Q: The target is a PIN domain-containing protein from unclassified Candidatus Omnitrophota: MENIAVIDAGPLIALFDKSDTYHQKVKHRLEEYRKDVHGRLITTWPIITEVTYILEAHVHLEAQLDFLKWIILGGLEMFDLTREHLSRIIELQKKYSSLPMDFADATLLIGAEALDTTKVFSLDKDFSIYRMLGKRHMENLMKE

The starting minibinder is: MKKKKMTKKERKKEEELEELEEIIEILEDAEDQLEEILKFLEEQEEKNKGNEGISEEIREAIKNVESFLKIVNKELIAYLKMEQEVEEQ

Predicted structure:
């Protein structure tokens, strides 16, 4: 009933960098998602750390602050990991070691599993390769 | 529009995808079996935690299963990438 999607660093960076090739596409897809189904966007703190680092380093500090302000205003929710999730992260990173899967991506998959959603916003093709518990495919909402 | 005849290229693409899906399924089945064996060995390791000799043998079996699982996962990911590339043609 409730529409939940997890969101990766790529779309978030693109949203807050007007010069990004994907800026307009991401903006449109997120507007659709919120408008059509009043969808919730969830991410994890490792993803936020990645976004804030990239925005400050490669865009400018104001982009990072705008991102943080957007979160304060309710743009994004966080799924909080606990120590109990580390075993699953180890499993995922071992399974996908040849790609590889980074820690932030693993935390996002954990969040999707915990929230029982297969929906993701990502610019990374690897999300079509990852399998959730039960061999479930992720549905990438950035694809057509 | 969807029912129009397929070109030779489109037919060959579908055949490639079917072949890749078969291999992927075999690898996923192998992965499932190895994961079940690993889970069993981990349970046996816990049950034998006071017995150094048995625990060491179980730990070696775990290492061997993990090595096989790594190979299967590497192959599975390679075939998933091939499938993705063919789909994008």
């Amino acid at each position: 009933m409730e529409n939940i999607a997890v969101i990766d660093a790529g779309p978030l960076i693109a949203l807050f960098d007007k010069s990004d090739t994907y800026h307009q596409k991401v903006k449109h897809r997120l507007e659709e998602y919120r408008k059509d189904v009043h969808g919730r966007l969830i991410t994890t703190w490792p993803i936020i750390t990645e976004v804030t680092y990239i925005l400050e380093a490669h865009v400018h500090l104001e982009a990072q602050l705008d991102f943080l302000k957007w979160i304060i205003l309710g743009g994004l929710e966080m799924f909080d990991l606990t120590r109990e999730h580390l075993s699953r992260i180890i499993e995922l990173q071992k399974k996908y070691s040849s790609l590889p899967m980074d820690f932030a991506d693993a935390t996002l998959l954990i969040g999707a599993e915990a929230l029982d959603t297969t929906k993701v916003f990502s610019l990374d093709k690897d999300f079509s390769i990852y399998r959730m518990l039960g061999k479930r495919h992720m549905e990438n909402l950035m694809k057509e | 529009m969807k029912k129009k005849k397929m070109t030779k290229k489109e037919r060959k693409k579908e055949e490639e995808l079917e072949e890749l899906e078969e291999i992927i399924e075999i690898l996923e089945d192998a992965e499932d079996q190895l994961e079940e064996i690993l889970k069993f060995l981990e349970e046996q390791e816990e049950k034998n935690k006071g017995n150094e000799g048995i625990s060491e043998e179980i730990r070696e079996a775990i290492k061997n299963v993990e090595s096989f699982l790594k190979i299967v996962n590497k192959e599975l990911i390679a075939y998933l990438k091939m499938e993705q590339e063919v789909e994008e043609q």

A: All structures and outcomes here are computed predictions, not measurements.

Q: What does the binder change E28→S do?

A: Predicted binding is reduced. E28, on the binder's first helix, only grazes the target's R131 and K135, yet with serine the complex cannot be modelled reliably. The negative charge near these basic residues may matter more than the light contact suggests.

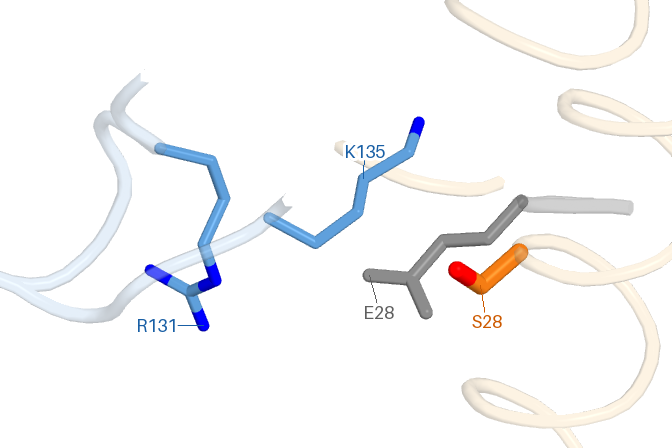
E28→S near the target's R131 and K135, with the old side chain gray, the new one orange and target residues blue. The close-ups each come from a single predicted structure, whose polar contacts are dashed; the text follows the consensus of the predictions, so the two can differ.

Q: What about E28→R, D32→E, N73→V and L80→E together?

A: This mutant has greatly reduced predicted binding and no dependable placement. Originally, D32 forms a salt bridge with the target's K135, while on the second helix N73 rests against the target's K95 and L80 against its I129. Arginine facing basic residues and glutamate facing isoleucine both look unfavorable, but their effects cannot be separated.

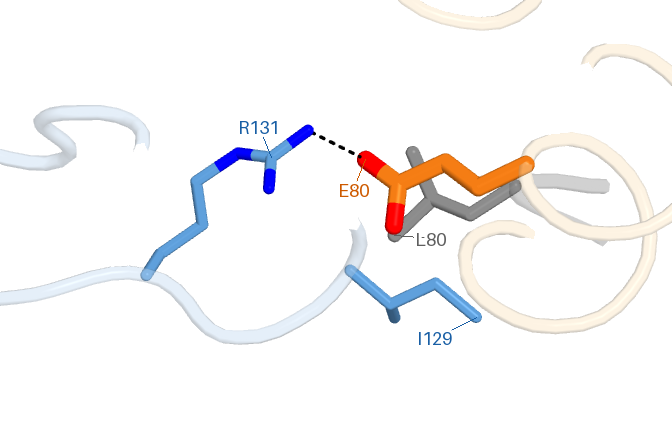
L80→E with the target's I129 and R131.

Q: And E28→I with E88→D?

A: Predicted binding is again sharply reduced, and the binder's position is uncertain. Isoleucine removes the charge at 28, while aspartate shortens the side chain that pairs with the target's K125. The serine mutant makes position 28 a suspect, though either change could contribute.

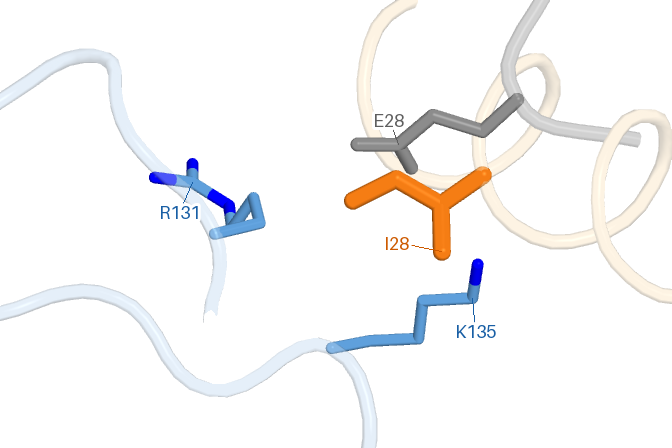
E28→I beside the target's R131 and K135.

Q: How does E35→L with N73→W fare?

A: Predicted binding is improved, and this becomes the best design so far. Where N73 touched the target's K95, W73 lies against both K94 and K95, its broad ring plausibly suiting their long carbon stems. E35 had no lasting contact, whereas L35 brushes the target's E91, so removing a negative charge there may also help. Neither change is tested alone.

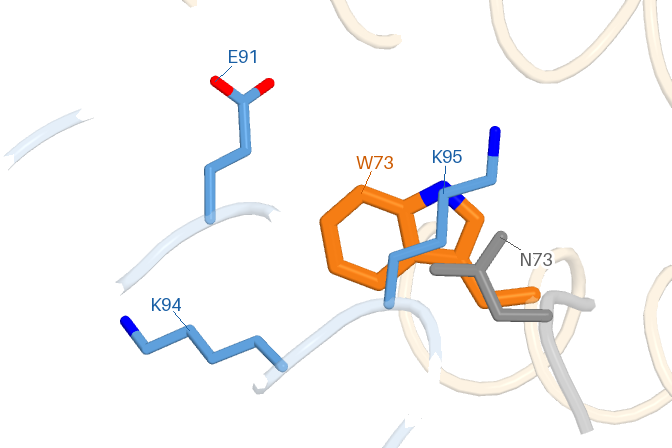
N73→W with the target's E91, K94 and K95.

Q: What happens on adding K39→R?

A: Predicted binding is essentially unchanged, so K39 stays. Neither side chain at this first-helix position holds a contact with the target. W73 also reaches the target's E91 in this model, without evident benefit.

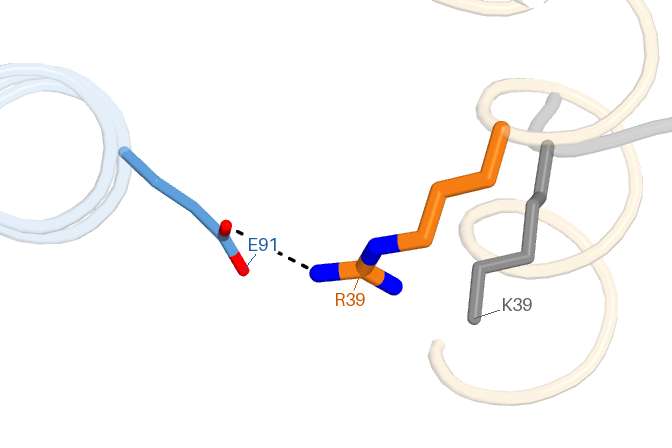
K39→R and the target's E91.

Q: What about Q84→K with E88→Q?

A: Predicted binding is heavily reduced, with no trustworthy arrangement of the pair. Q84 hydrogen-bonds to the target's S128 and the backbone of K125, and leans on K125 and I129; E88 pairs with K125's charge. Adding a positive charge and removing a negative one beside that lysine may make the patch repulsive.

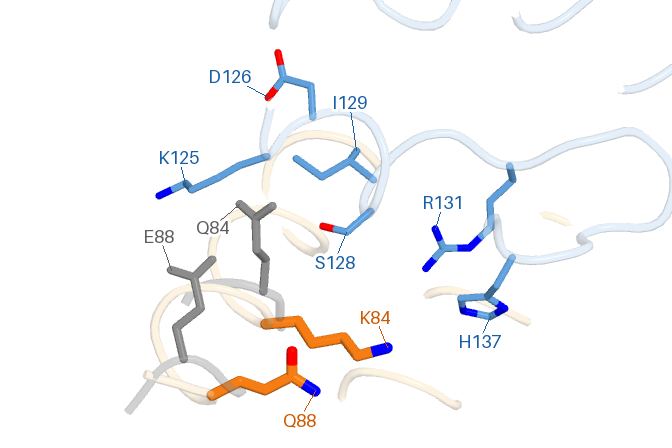
Q84→K and E88→Q, overlaid on the earlier pose, near the target's K125, S128 and I129.

Q: And E28→K with K81→L?

A: The mutant shows much reduced predicted binding, and its docking is unresolved. In the best design so far, E28 lies against the target's K135, and K81 against its L99 and I129. Leucine seems reasonable for those hydrophobic partners, so I suspect the charge reversal at 28, but the pair cannot settle that.

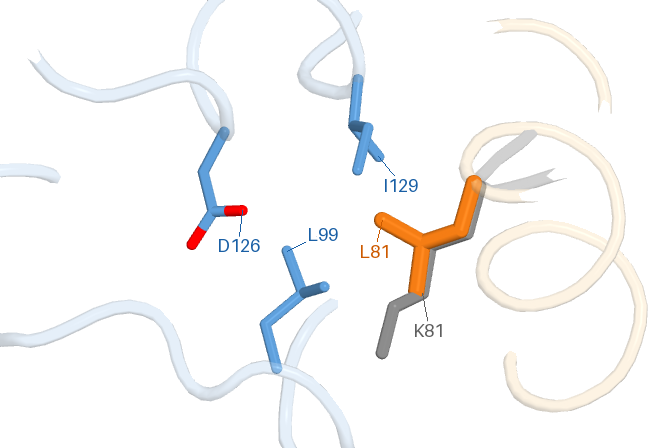
K81→L, overlaid on the earlier pose, with the target's L99, D126 and I129.

Q: What does I77→V do?

A: It improves predicted binding and is carried forward. Valine, on the second helix, keeps isoleucine's contacts with the target's Y96 and L99 despite being one carbon smaller. Meanwhile W73 gains contact with the target's E91, and L80 with its R131. The smaller side chain may let the helix settle more snugly.

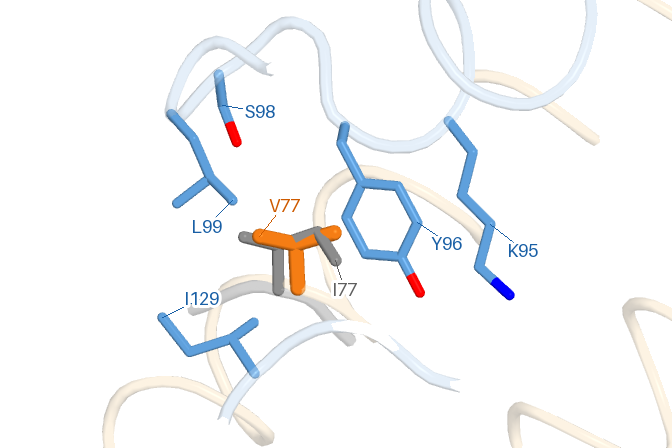
I77→V with the target's K95, Y96, L99 and neighbors.

Q: How about K2→N with E43→A?

A: Predicted binding is effectively unchanged, and neither is kept. Position 2 is in the binder's opening loop and 43 on its first helix; neither engages the target before or after.

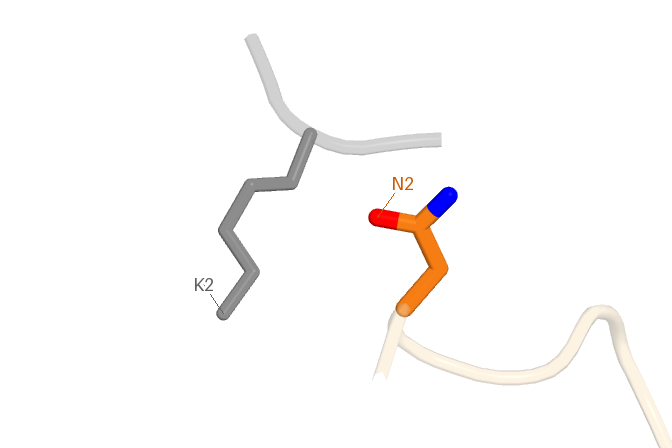
K2→N, with the old binder overlaid on the new pose and no target residue close enough to draw.

Q: And E83→S with E88→I?

A: These leave predicted binding about unchanged and are not adopted. E83 loses its salt bridge to the target's R131, and E88 its bridge to K125, with neither replacement making steady contact. The binder's E21 and E28 now pair with R131, which may compensate, although its E31 comes near the like-charged target E91. Both original bridges appear dispensable here.

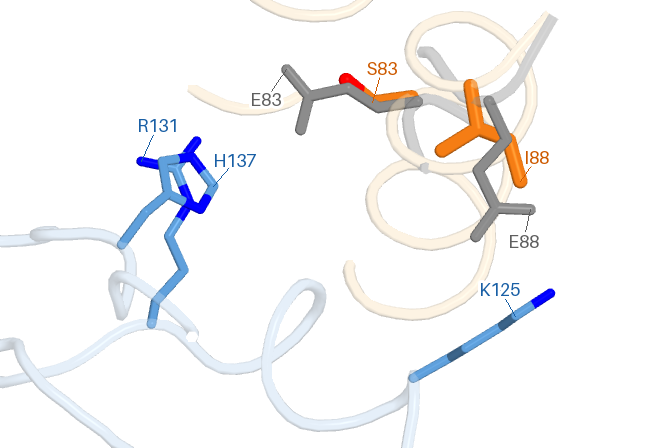
E83→S and E88→I with the target's K125, R131 and H137.

Q: What about E83→Y alone?

A: Predicted binding is again roughly unchanged, so E83 remains. Tyrosine finds no stable partner, and E21 and E28 once more take over the target's R131. That arginine seems able to use whichever nearby glutamates are available.

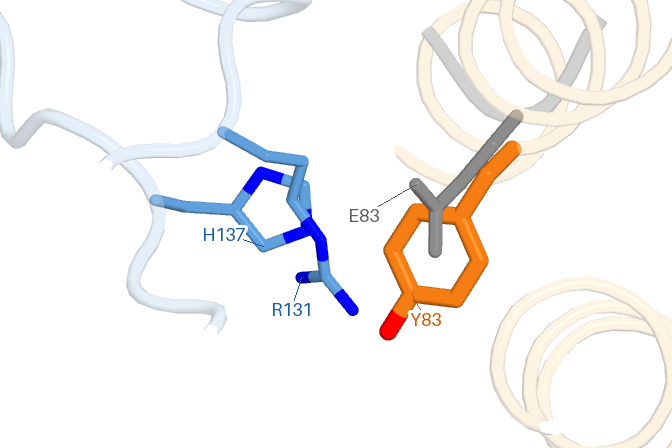
E83→Y near the target's R131 and H137.

Q: What comes of E28→Y, L35→R, L76→P and Q84→D?

A: Predicted binding is severely reduced, and no reliable complex emerges. The mutant removes the acid beside the target's K135, replaces the leucines that skim its E91 and K95, and shortens the glutamine bonded to its K125 and S128. Proline at 76 could also distort the second helix. No single cause can be assigned.

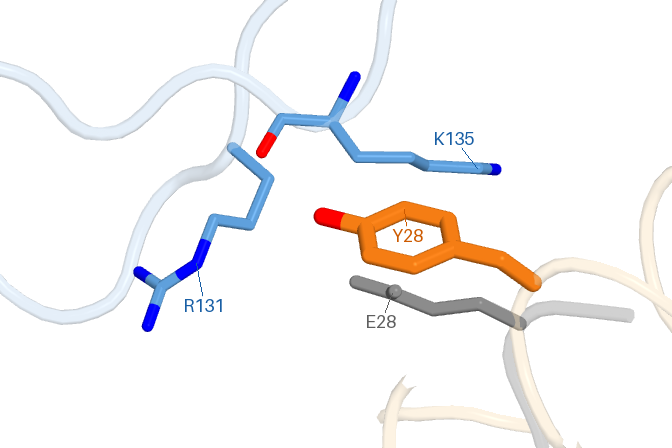
E28→Y, overlaid on the earlier pose, beside the target's R131 and K135.

Q: And K4→E, N64→K, L80→Y and Q84→A?

A: Together they give improved predicted binding, making this the best design so far. Y80 keeps leucine's contacts with the target's I129 and R131 and adds Y96. A84 gives up glutamine's hydrogen bonds and only lightly meets the target's S128 and I129, so those bonds are not essential in this setting. Positions 4 and 64 stay clear of the target. The wider aromatic contact is a plausible explanation, perhaps with alanine making room, but no change is isolated.

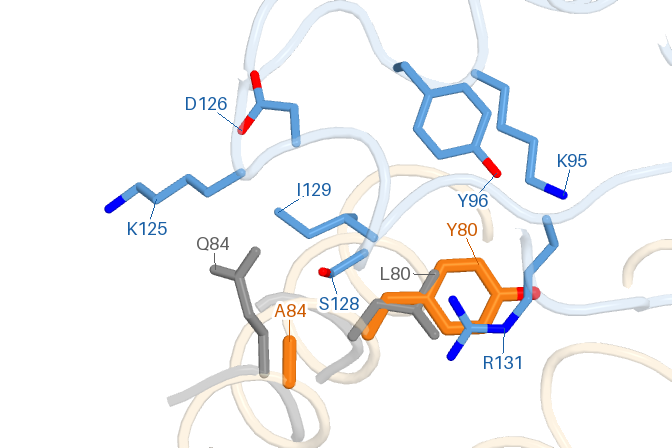
L80→Y and Q84→A among target residues including Y96, S128, I129 and R131.

Q: What does K39→R do in this background?

A: Predicted binding is practically unchanged, and lysine is retained. Unlike K39, R39 now forms a salt bridge with the target's E91. An exposed charge pair may gain little over contact with water.

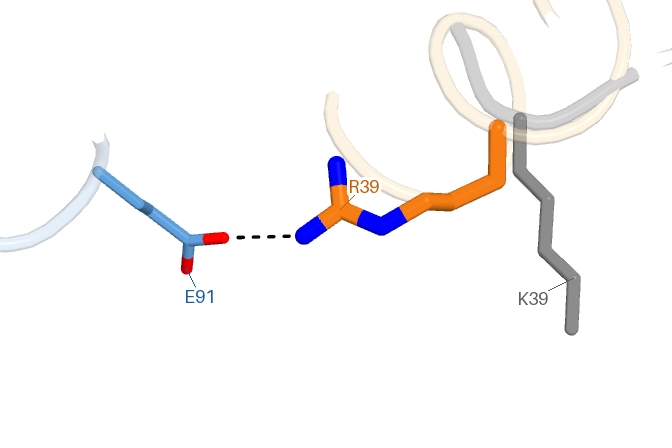
K39→R with the target's E91.

Q: And E83→Y here?

A: It too leaves predicted binding about unchanged and is set aside. The salt bridge to the target's R131 gives way to a ring contact with its H137, while A84 sits closer against its S128. The gains and loss may cancel.

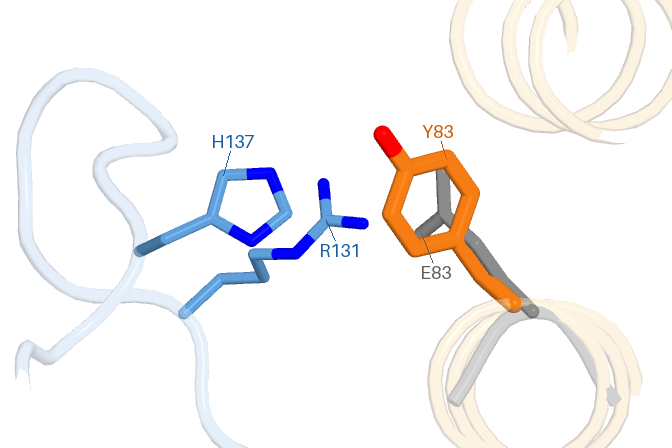
E83→Y with the target's R131 and H137.

Q: What about E31→W, D32→W, E66→W and Y80→D?

A: Predicted binding is drastically reduced, leaving the binder without a credible placement. Tryptophans replace E31, which bridges to the target's K95 and K135, D32, which also pairs with K135, and E66, which grazes its K94. Aspartate replaces the ring lying against the target's Y96, I129 and R131. Lost charge pairing, crowding and lost packing could all contribute.

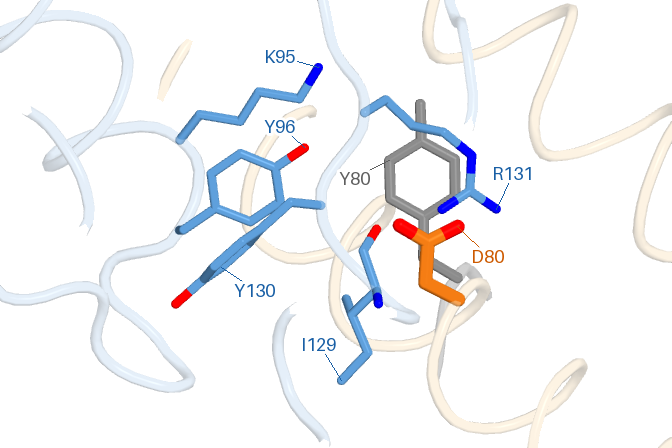
Y80→D, overlaid on the earlier pose, with target residues including Y96, I129 and R131.

Q: And K2→N by itself?

A: Predicted binding is essentially unchanged, so K2 stays. Neither residue in this loop makes a lasting target contact.

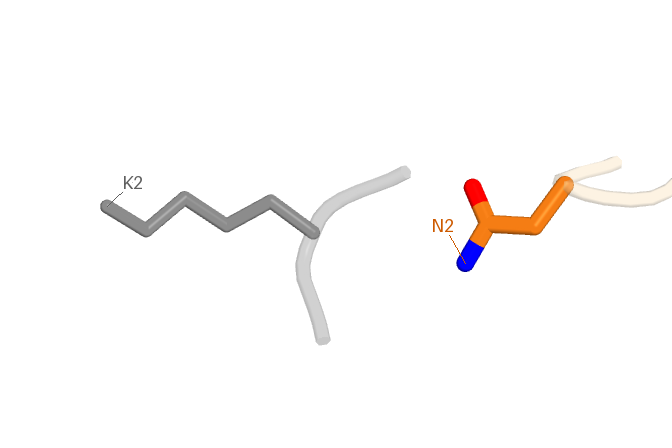
K2→N, with the old binder overlaid on the new pose and no target residue near enough to show.

Q: Which design is best overall?

A: The one carrying K4→E, E35→L, N64→K, N73→W, I77→V, L80→Y and Q84→A. Its predicted binding is greatly improved over the start, and its interface is modelled with confidence.

Its sequence is: MKKEKMTKKERKKEEELEELEEIIEILEDAEDQLLEILKFLEEQEEKNKGNEGISEEIREAIKKVESFLKIVWKELVAYYKMEAEVEEQ

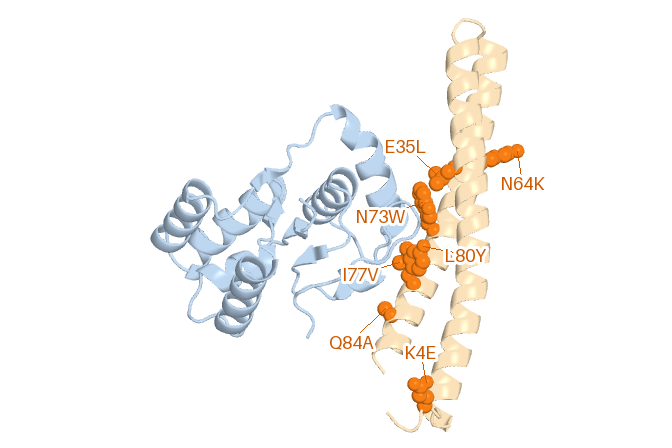
The final complex, with the target pale blue, the binder pale orange and side chains that differ from the start as orange spheres.

Q: What does this target want from a binder?

A: The predictions favor an acidic first helix beside a largely hydrophobic face on the second. On the first, E28 lies against the target's K135, D32 pairs with it, and E31 bridges to both K95 and K135. Every mutant replacing E28 has reduced predicted binding, though only serine is tested alone.

On the second helix, they favor a large aromatic at 73 against the target's E91, K94 and K95, a compact valine at 77 against K95, Y96 and L99, and tyrosine at 80 against Y96, I129 and R131. Of these, only valine's benefit is isolated. The binder's K81 rests its long side chain on the target's L99 and I129, and alanine suffices at 84. E83 pairs with the target's R131 but is replaceable, while the changes tried at binder positions 2, 39 and 43 make little difference.

The predictions argue against stripping the acidic patch and, less certainly because these came with other changes, against acids at 80, charged residues at 84 and proline within the second helix.